Nanobody mutations against a Pedobacter lipocalin-like protein

The starting design is a nanobody (VHH) that sits against a lipocalin-like domain-containing protein from Pedobacter. Its CDR3 lies on hydrophobic side chains of the target's strands, its CDR2 makes polar contacts with a short helix and a loop, and several framework residues extend the interface. All structures and all reported effects on binding are computational predictions, not experimental measurements.

Target sequence: MKSALKILFVLLVVLTSSCKKEFKETQEKMALLTKRSGWITLKVEKKSSTGTWLDITGTPLPHEKDNALIFDPWYKWAIDAGLLKLPGDAQIIAYGSWSFVDKGIQIEEGNLMEINELTETSLIVIVNSTTESFRYTYGHP

Starting nanobody: DVQLQESGGGLVQAGGSLRLSCAASGSLSRFSSVGWWRQAPGKEREFVARITDTGRIELADSVKGRFTISIDSAENTLALQMNRLKPEDTAVYYCFAEKLLPYWGQGTQVTVSS

Predicted complex (target, then binder):
Amino acid sequence: MKSALKILFVLLVVLTSSCKKEFKETQEKMALLTKRSGWITLKVEKKSSTGTWLDITGTPLPHEKDNALIFDPWYKWAIDAGLLKLPGDAQIIAYGSWSFVDKGIQIEEGNLMEINELTETSLIVIVNSTTESFRYTYGHP
Amino acid sequence: DVQLQESGGGLVQAGGSLRLSCAASGSLSRFSSVGWWRQAPGKEREFVARITDTGRIELADSVKGRFTISIDSAENTLALQMNRLKPEDTAVYYCFAEKLLPYWGQGTQVTVSS
Repeated sequence: MKSALKILFVLLVVLTSSCKKEFKETQEKMALLTKRSGWITLKVEKKSSTGTWLDITGTPLPHEKDNALIFDPWYKWAIDAGLLKLPGDAQIIAYGSWSFVDKGIQIEEGNLMEINELTETSLIVIVNSTTESFRYTYGHP
Repeated sequence: DVQLQESGGGLVQAGGSLRLSCAASGSLSRFSSVGWWRQAPGKEREFVARITDTGRIELADSVKGRFTISIDSAENTLALQMNRLKPEDTAVYYCFAEKLLPYWGQGTQVTVSS
């Protein structure tokens, strides 16, 4: 009985400490990811057959240079057309839902953005298809 | 997850025509835009054409009046009709479909001989 109570107490402490750590890490990721300025694509790379990353970014169209990926704390994402959008185009180009999962950001339509880096200034994600891997580097406007 | 497969590339004489097709494993109508980019040897990948989910068509200045982009909803394919081809159009042509992020095809080679 004394040993069972000590084991139960240790298990309760471990469980509560683990939940607090996960909550703090999630809140920190939420704050970084959902910055209102959003994320501008800086670089797009494709993994070669030999495992090296090849830059496939290209030159963006002039009206898309300030397109921004925005995540909000209510688990919605949007692509905002920014200030350079063409007259008559919608301000929000695309939108959907997202969630945190163990490896990163799950997009409702089945894409997993595995977080390689998330800081105050940088978001780097890896997206795997069935046969290919892509790496997206984002910054803030 | 969507898979894209281009077809219809090949060798053609200047002034000729080619039609590229892009077959998609999922509905193209789910994407905010679908289209084509190309990459010539030693150059960066450049925009060619796209269709947005509102039906708006954009073409690069270098291909306006010569290229036409369309979607065949029944076949779930994206097409690029290329007329009056020039040697400068020689490139690998890539299909893309984009909502949050783009999916890319493997590319198809178009070679325009003088």

Residues are numbered sequentially along each chain, not by an antibody scheme. Each variant is made from, and compared with, the parent sequence, meaning the best design up to that point.

1. L101F replaces a CDR3 leucine that rests against the target's Met113 and Tyr136. The variant ranks about level with the parent sequence and is not kept. Phe101 retains both contacts and also reaches target Asn111 and Val127, while the binder's Leu100 picks up target Ile79. There appears to be room for a larger hydrophobic group, but the extra contact brings no evident advantage.

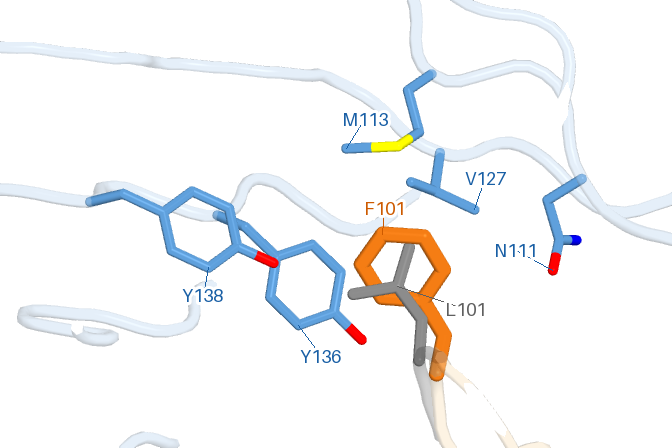
L101F, with the old side chain in gray, the new one in orange, and target Asn111, Met113, Val127, Tyr136 and Tyr138 in blue. In every panel, a dashed line is a polar contact in that particular model; the text goes by what most predictions agree on, which may be fewer bonds.

2. E98K reverses the charge of a CDR3 residue that has no consistent contact with the target. The predicted effect is positive, and this variant becomes the parent sequence. Lys98 has no consistent partner either, so direct contacts do not explain the gain. A longer-range electrostatic effect is one possibility.

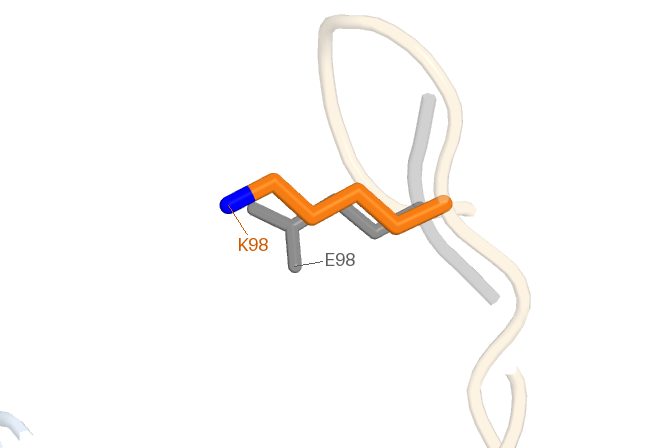
E98K, with no target residue near enough to be drawn.

3. L100V shortens the CDR3 leucine that nestles against target Leu69, Trp77 and Ile107. It ranks lower. Valine meets the same residues, but with one carbon fewer it probably fills this hydrophobic patch less well. Elsewhere, binder Glu44 gains a hydrogen bond to target Thr59, binder Arg45 moves away from target Lys46, and binder Arg56 loses its packing against target Asp89.

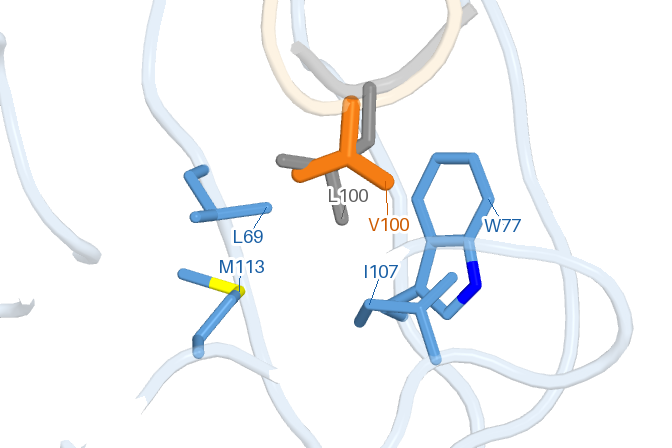
L100V beside target Leu69, Trp77, Ile107 and Met113.

4. K99L puts leucine in place of the CDR3 lysine that lies against target Trp77. The predicted effect is strongly negative. Leu99 still touches Trp77, so the drop is not a simple loss of contact. Lysine's long chain and positive charge can both interact favorably with an aromatic ring, and a shorter, branched, neutral side chain may be a poor substitute.

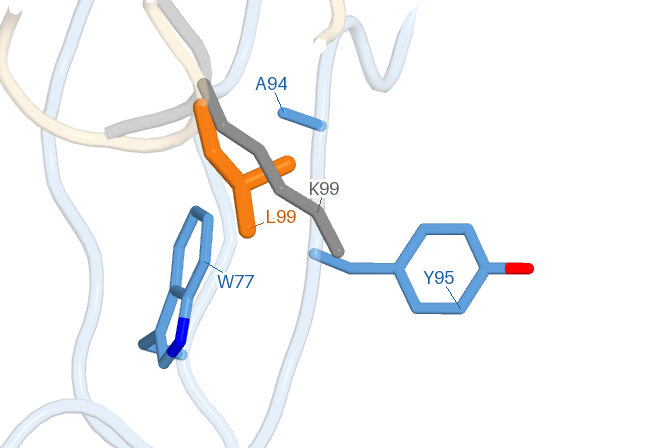
K99L with target Trp77, Ala94 and Tyr95.

5. R56Q changes a CDR2 arginine that both packs against target Asp89 and forms a salt bridge with it. The ranking is essentially unchanged, and Arg56 stays. Gln56 makes a hydrogen bond to the same aspartate, which suggests that a neutral polar partner serves about as well as a charged one at this loop.

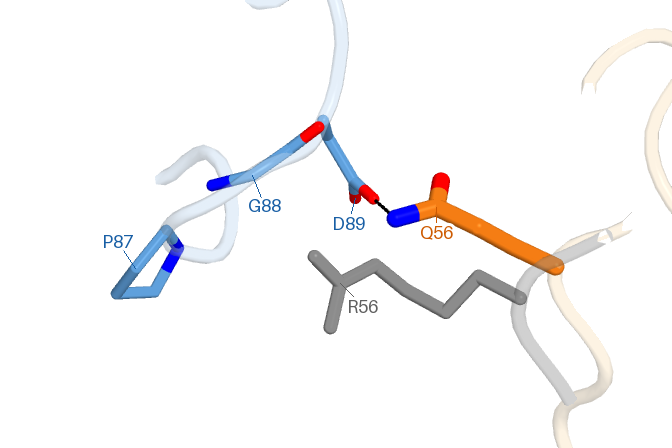
R56Q next to target Pro87, Gly88 and Asp89.

6. K99R exchanges the binder lysine on target Trp77 for arginine. The predicted effect is neutral, so the parent sequence stands. Arg99 keeps the tryptophan contact and adds a hydrogen bond to the backbone of target Tyr95, while binder Arg56 loses its packing on Asp89. Taken with K99L, this points to a preference for a long, positively charged side chain.

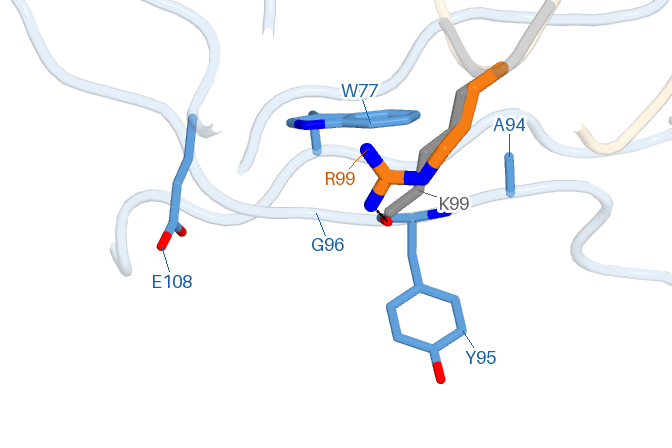
K99R among target Trp77, Ala94, Tyr95, Gly96 and Glu108.

7. S32L enlarges a CDR1 serine that only grazes target Ile93 and Ala94. This variant ranks lower than the parent sequence. Leu32 now presses on Ala94, binder Glu44 gains a hydrogen bond to target Thr59, and binder Arg56 gives up its packing on target Asp89. These contacts do not clearly account for the loss, though leucine's shape may fit awkwardly here.

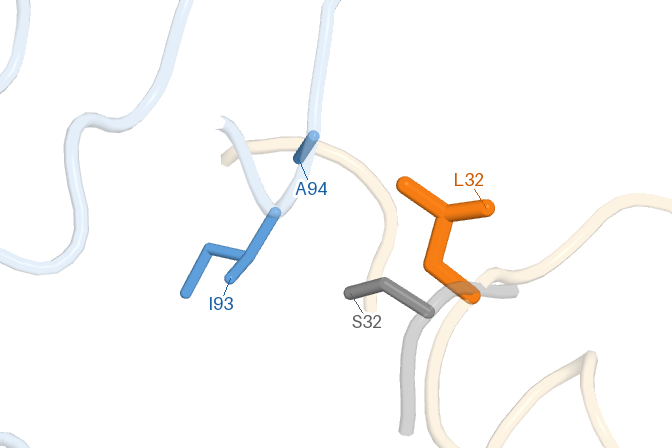
S32L facing target Ile93 and Ala94.

8. D53S removes the negative charge from a CDR2 residue in marginal contact with target Ile93. The ranking hardly moves, and the mutation is not adopted. Ser53 brushes Ile93 just as lightly, so the carboxylate seems to matter little at this edge of the interface.

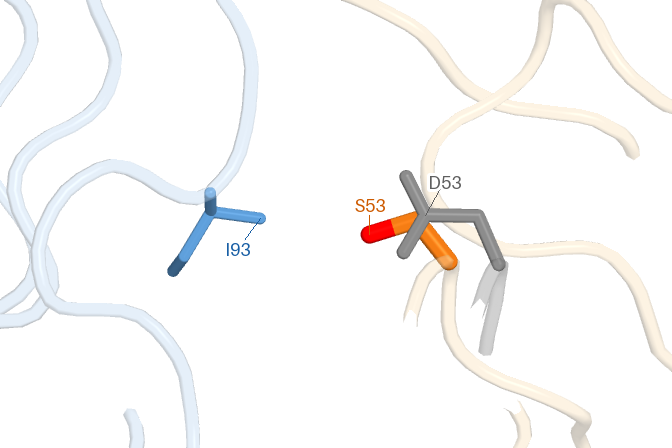
D53S near target Ile93.

9. L100W places tryptophan where the binder's leucine meets target Leu69, Trp77 and Ile107. The variant ranks far lower. Trp100 keeps those partners and adds target Ile79 and Met113, but the binder's neighboring Leu101 trades Met113 for Val127, and its Arg56 stops packing on Asp89. The large ring probably crowds the patch and disturbs the seating of CDR3, so touching more residues need not mean fitting better.

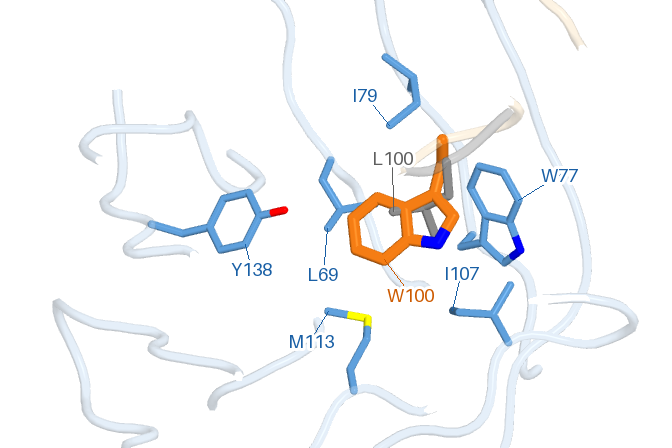
L100W amid target Leu69, Trp77, Ile79, Ile107, Met113 and Tyr138.

10. L100D substitutes aspartate for the same leucine, again opposite target Leu69, Trp77 and Ile107. Here the predicted effect is large and negative. The model cannot place this variant reliably, so no new contacts can be described. A likely cause is the cost of stripping water from a carboxylate to set it against nonpolar side chains.

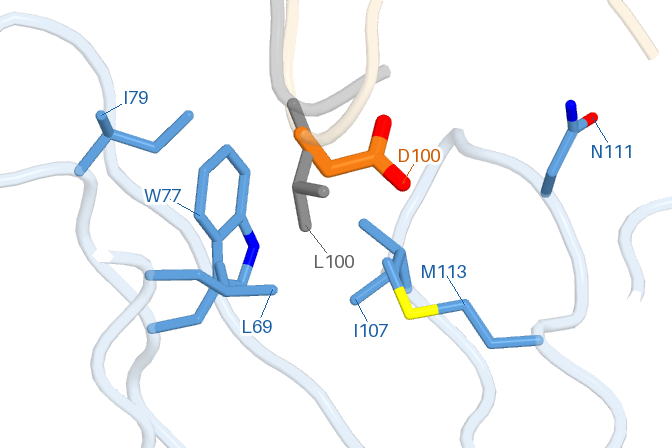
L100D with target Leu69, Trp77, Ile79, Ile107, Asn111 and Met113.

11. D53T introduces threonine for the CDR2 aspartate that skims target Ile93. It ranks about the same as the parent sequence, which is retained. Thr53 makes no lasting contact with the target. As with serine, the result suggests that this position contributes little.

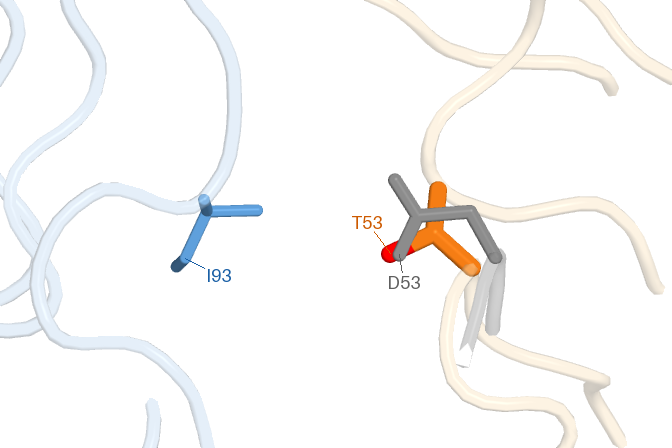
D53T and target Ile93.

12. L101E puts an acidic side chain in place of the CDR3 leucine on target Met113 and Tyr136. The predicted effect is negative. Glu101 stays against Tyr136 and hydrogen-bonds to target Tyr138, but it loses Met113, and binder Arg56 no longer packs on Asp89. Since phenylalanine is tolerated, the likely explanation is that the hydrogen bond cannot repay the loss of hydrophobic contact.

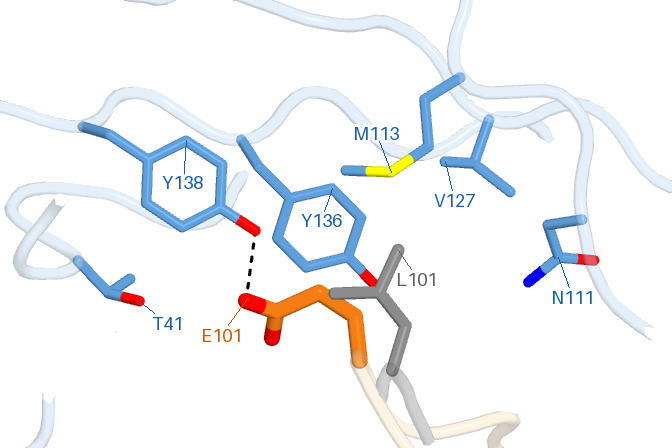
L101E surrounded by target Thr41, Asn111, Met113, Val127, Tyr136 and Tyr138.

13. S32I swaps in isoleucine for the CDR1 serine at the fringe of target Ile93 and Ala94. No appreciable change is predicted, and Ser32 remains. Like leucine, Ile32 contacts Ala94, and binder Arg56 again loses its packing on Asp89. The differing outcomes of these isomers may reflect their branching, but neither gains from the added bulk.

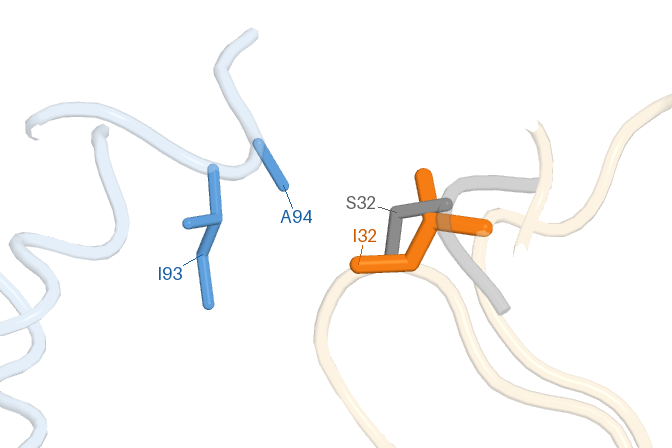
S32I alongside target Ile93 and Ala94.

14. Y103G removes the side chain of a CDR3 tyrosine that, in the parent sequence, lightly touches target Gly110 and Asn111. The variant ranks lower. Gly103 has no stable contact with the target. Because the lost contact is so slight, part of the cost may come from a more flexible, less well supported CDR3.

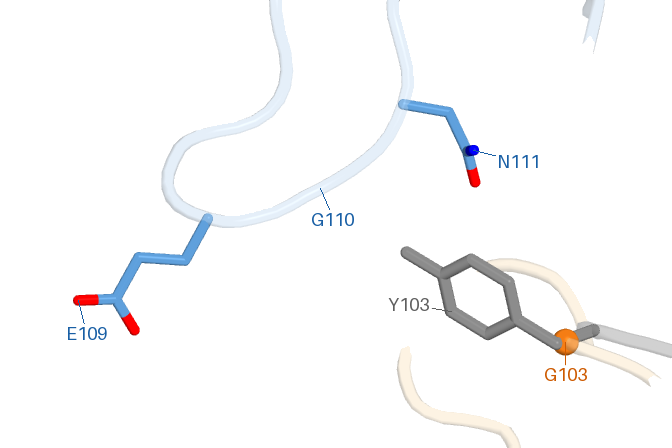
Y103G by target Glu109, Gly110 and Asn111.

15. R50H replaces a CDR2 arginine that hydrogen-bonds to target His63 and forms a salt bridge with target Glu64. It ranks higher and becomes the parent sequence, now R50H+E98K. His50 makes only glancing contact with target Leu61 and Glu64, while binder Glu58 gains packing against His63 and binder Arg56 loses its packing on Asp89. The shorter side chain may let this face settle better against the helix, although the contacts do not establish why that should outweigh a salt bridge.

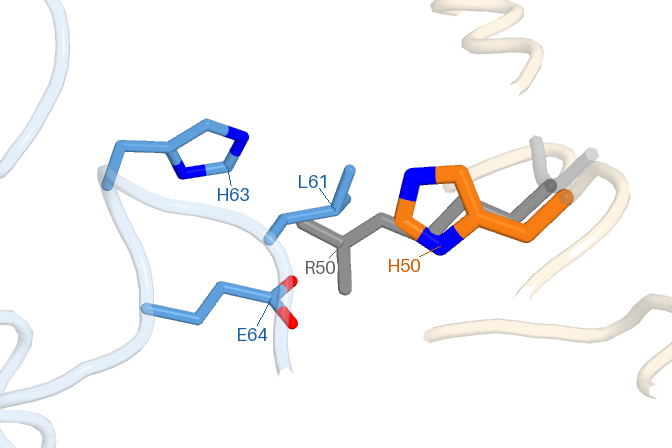
R50H opposite target Leu61, His63 and Glu64.

16. K98Q neutralizes the CDR3 lysine, which in this parent sequence just reaches target Glu64. The predicted effect is negative, so Lys98 is kept. Gln98 finds no regular partner on the target. Lysine has now outranked both glutamate and glutamine, which suggests that the positive charge itself helps, perhaps through attraction to Glu64.

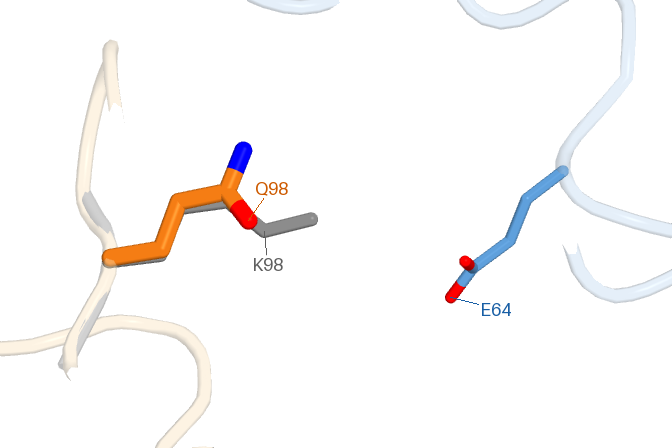
K98Q near target Glu64.

The best design overall is R50H+E98K. It ranks far higher than the starting nanobody, and its interface is predicted with confidence.

Final sequence: DVQLQESGGGLVQAGGSLRLSCAASGSLSRFSSVGWWRQAPGKEREFVAHITDTGRIELADSVKGRFTISIDSAENTLALQMNRLKPEDTAVYYCFAKKLLPYWGQGTQVTVSS

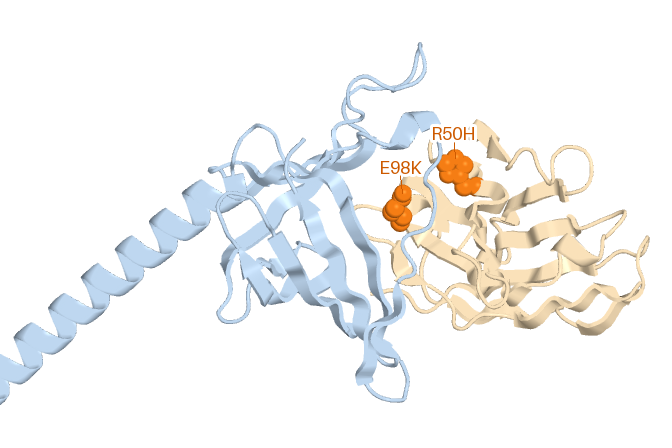
The whole final complex, with the target in pale blue, the binder in pale orange, and the R50H+E98K side chains as orange spheres.

The predictions favor a binder whose CDR3 fits closely onto the target's hydrophobic strands. Binder position 100 does best with leucine against target Leu69, Trp77 and Ile107: valine ranks lower, and tryptophan and aspartate far lower. Position 99 prefers lysine or arginine on target Trp77, and leucine there is very costly. Position 101 accepts leucine or phenylalanine against target Met113 and Tyr136, but fares worse with glutamate. The binder's Tyr103, which rests on target Asn111 in the final model, is better kept than cut back to glycine.

Around that core, the predictions favor a positive charge at binder position 98 and histidine over arginine at position 50, though neither makes much direct contact. The final model also places binder Phe47 on target Leu61, binder Glu58 on target Leu61 and His63, and binder Trp104 on target Phe134, but no variant tests these positions. Binder positions 53 and 56 tolerate the polar substitutions tried, and hydrophobic bulk at position 32 brings no gain. The main things to avoid are acidic side chains on the hydrophobic patch, overfilling or underfilling position 100, and losing the positive charges at positions 98 and 99.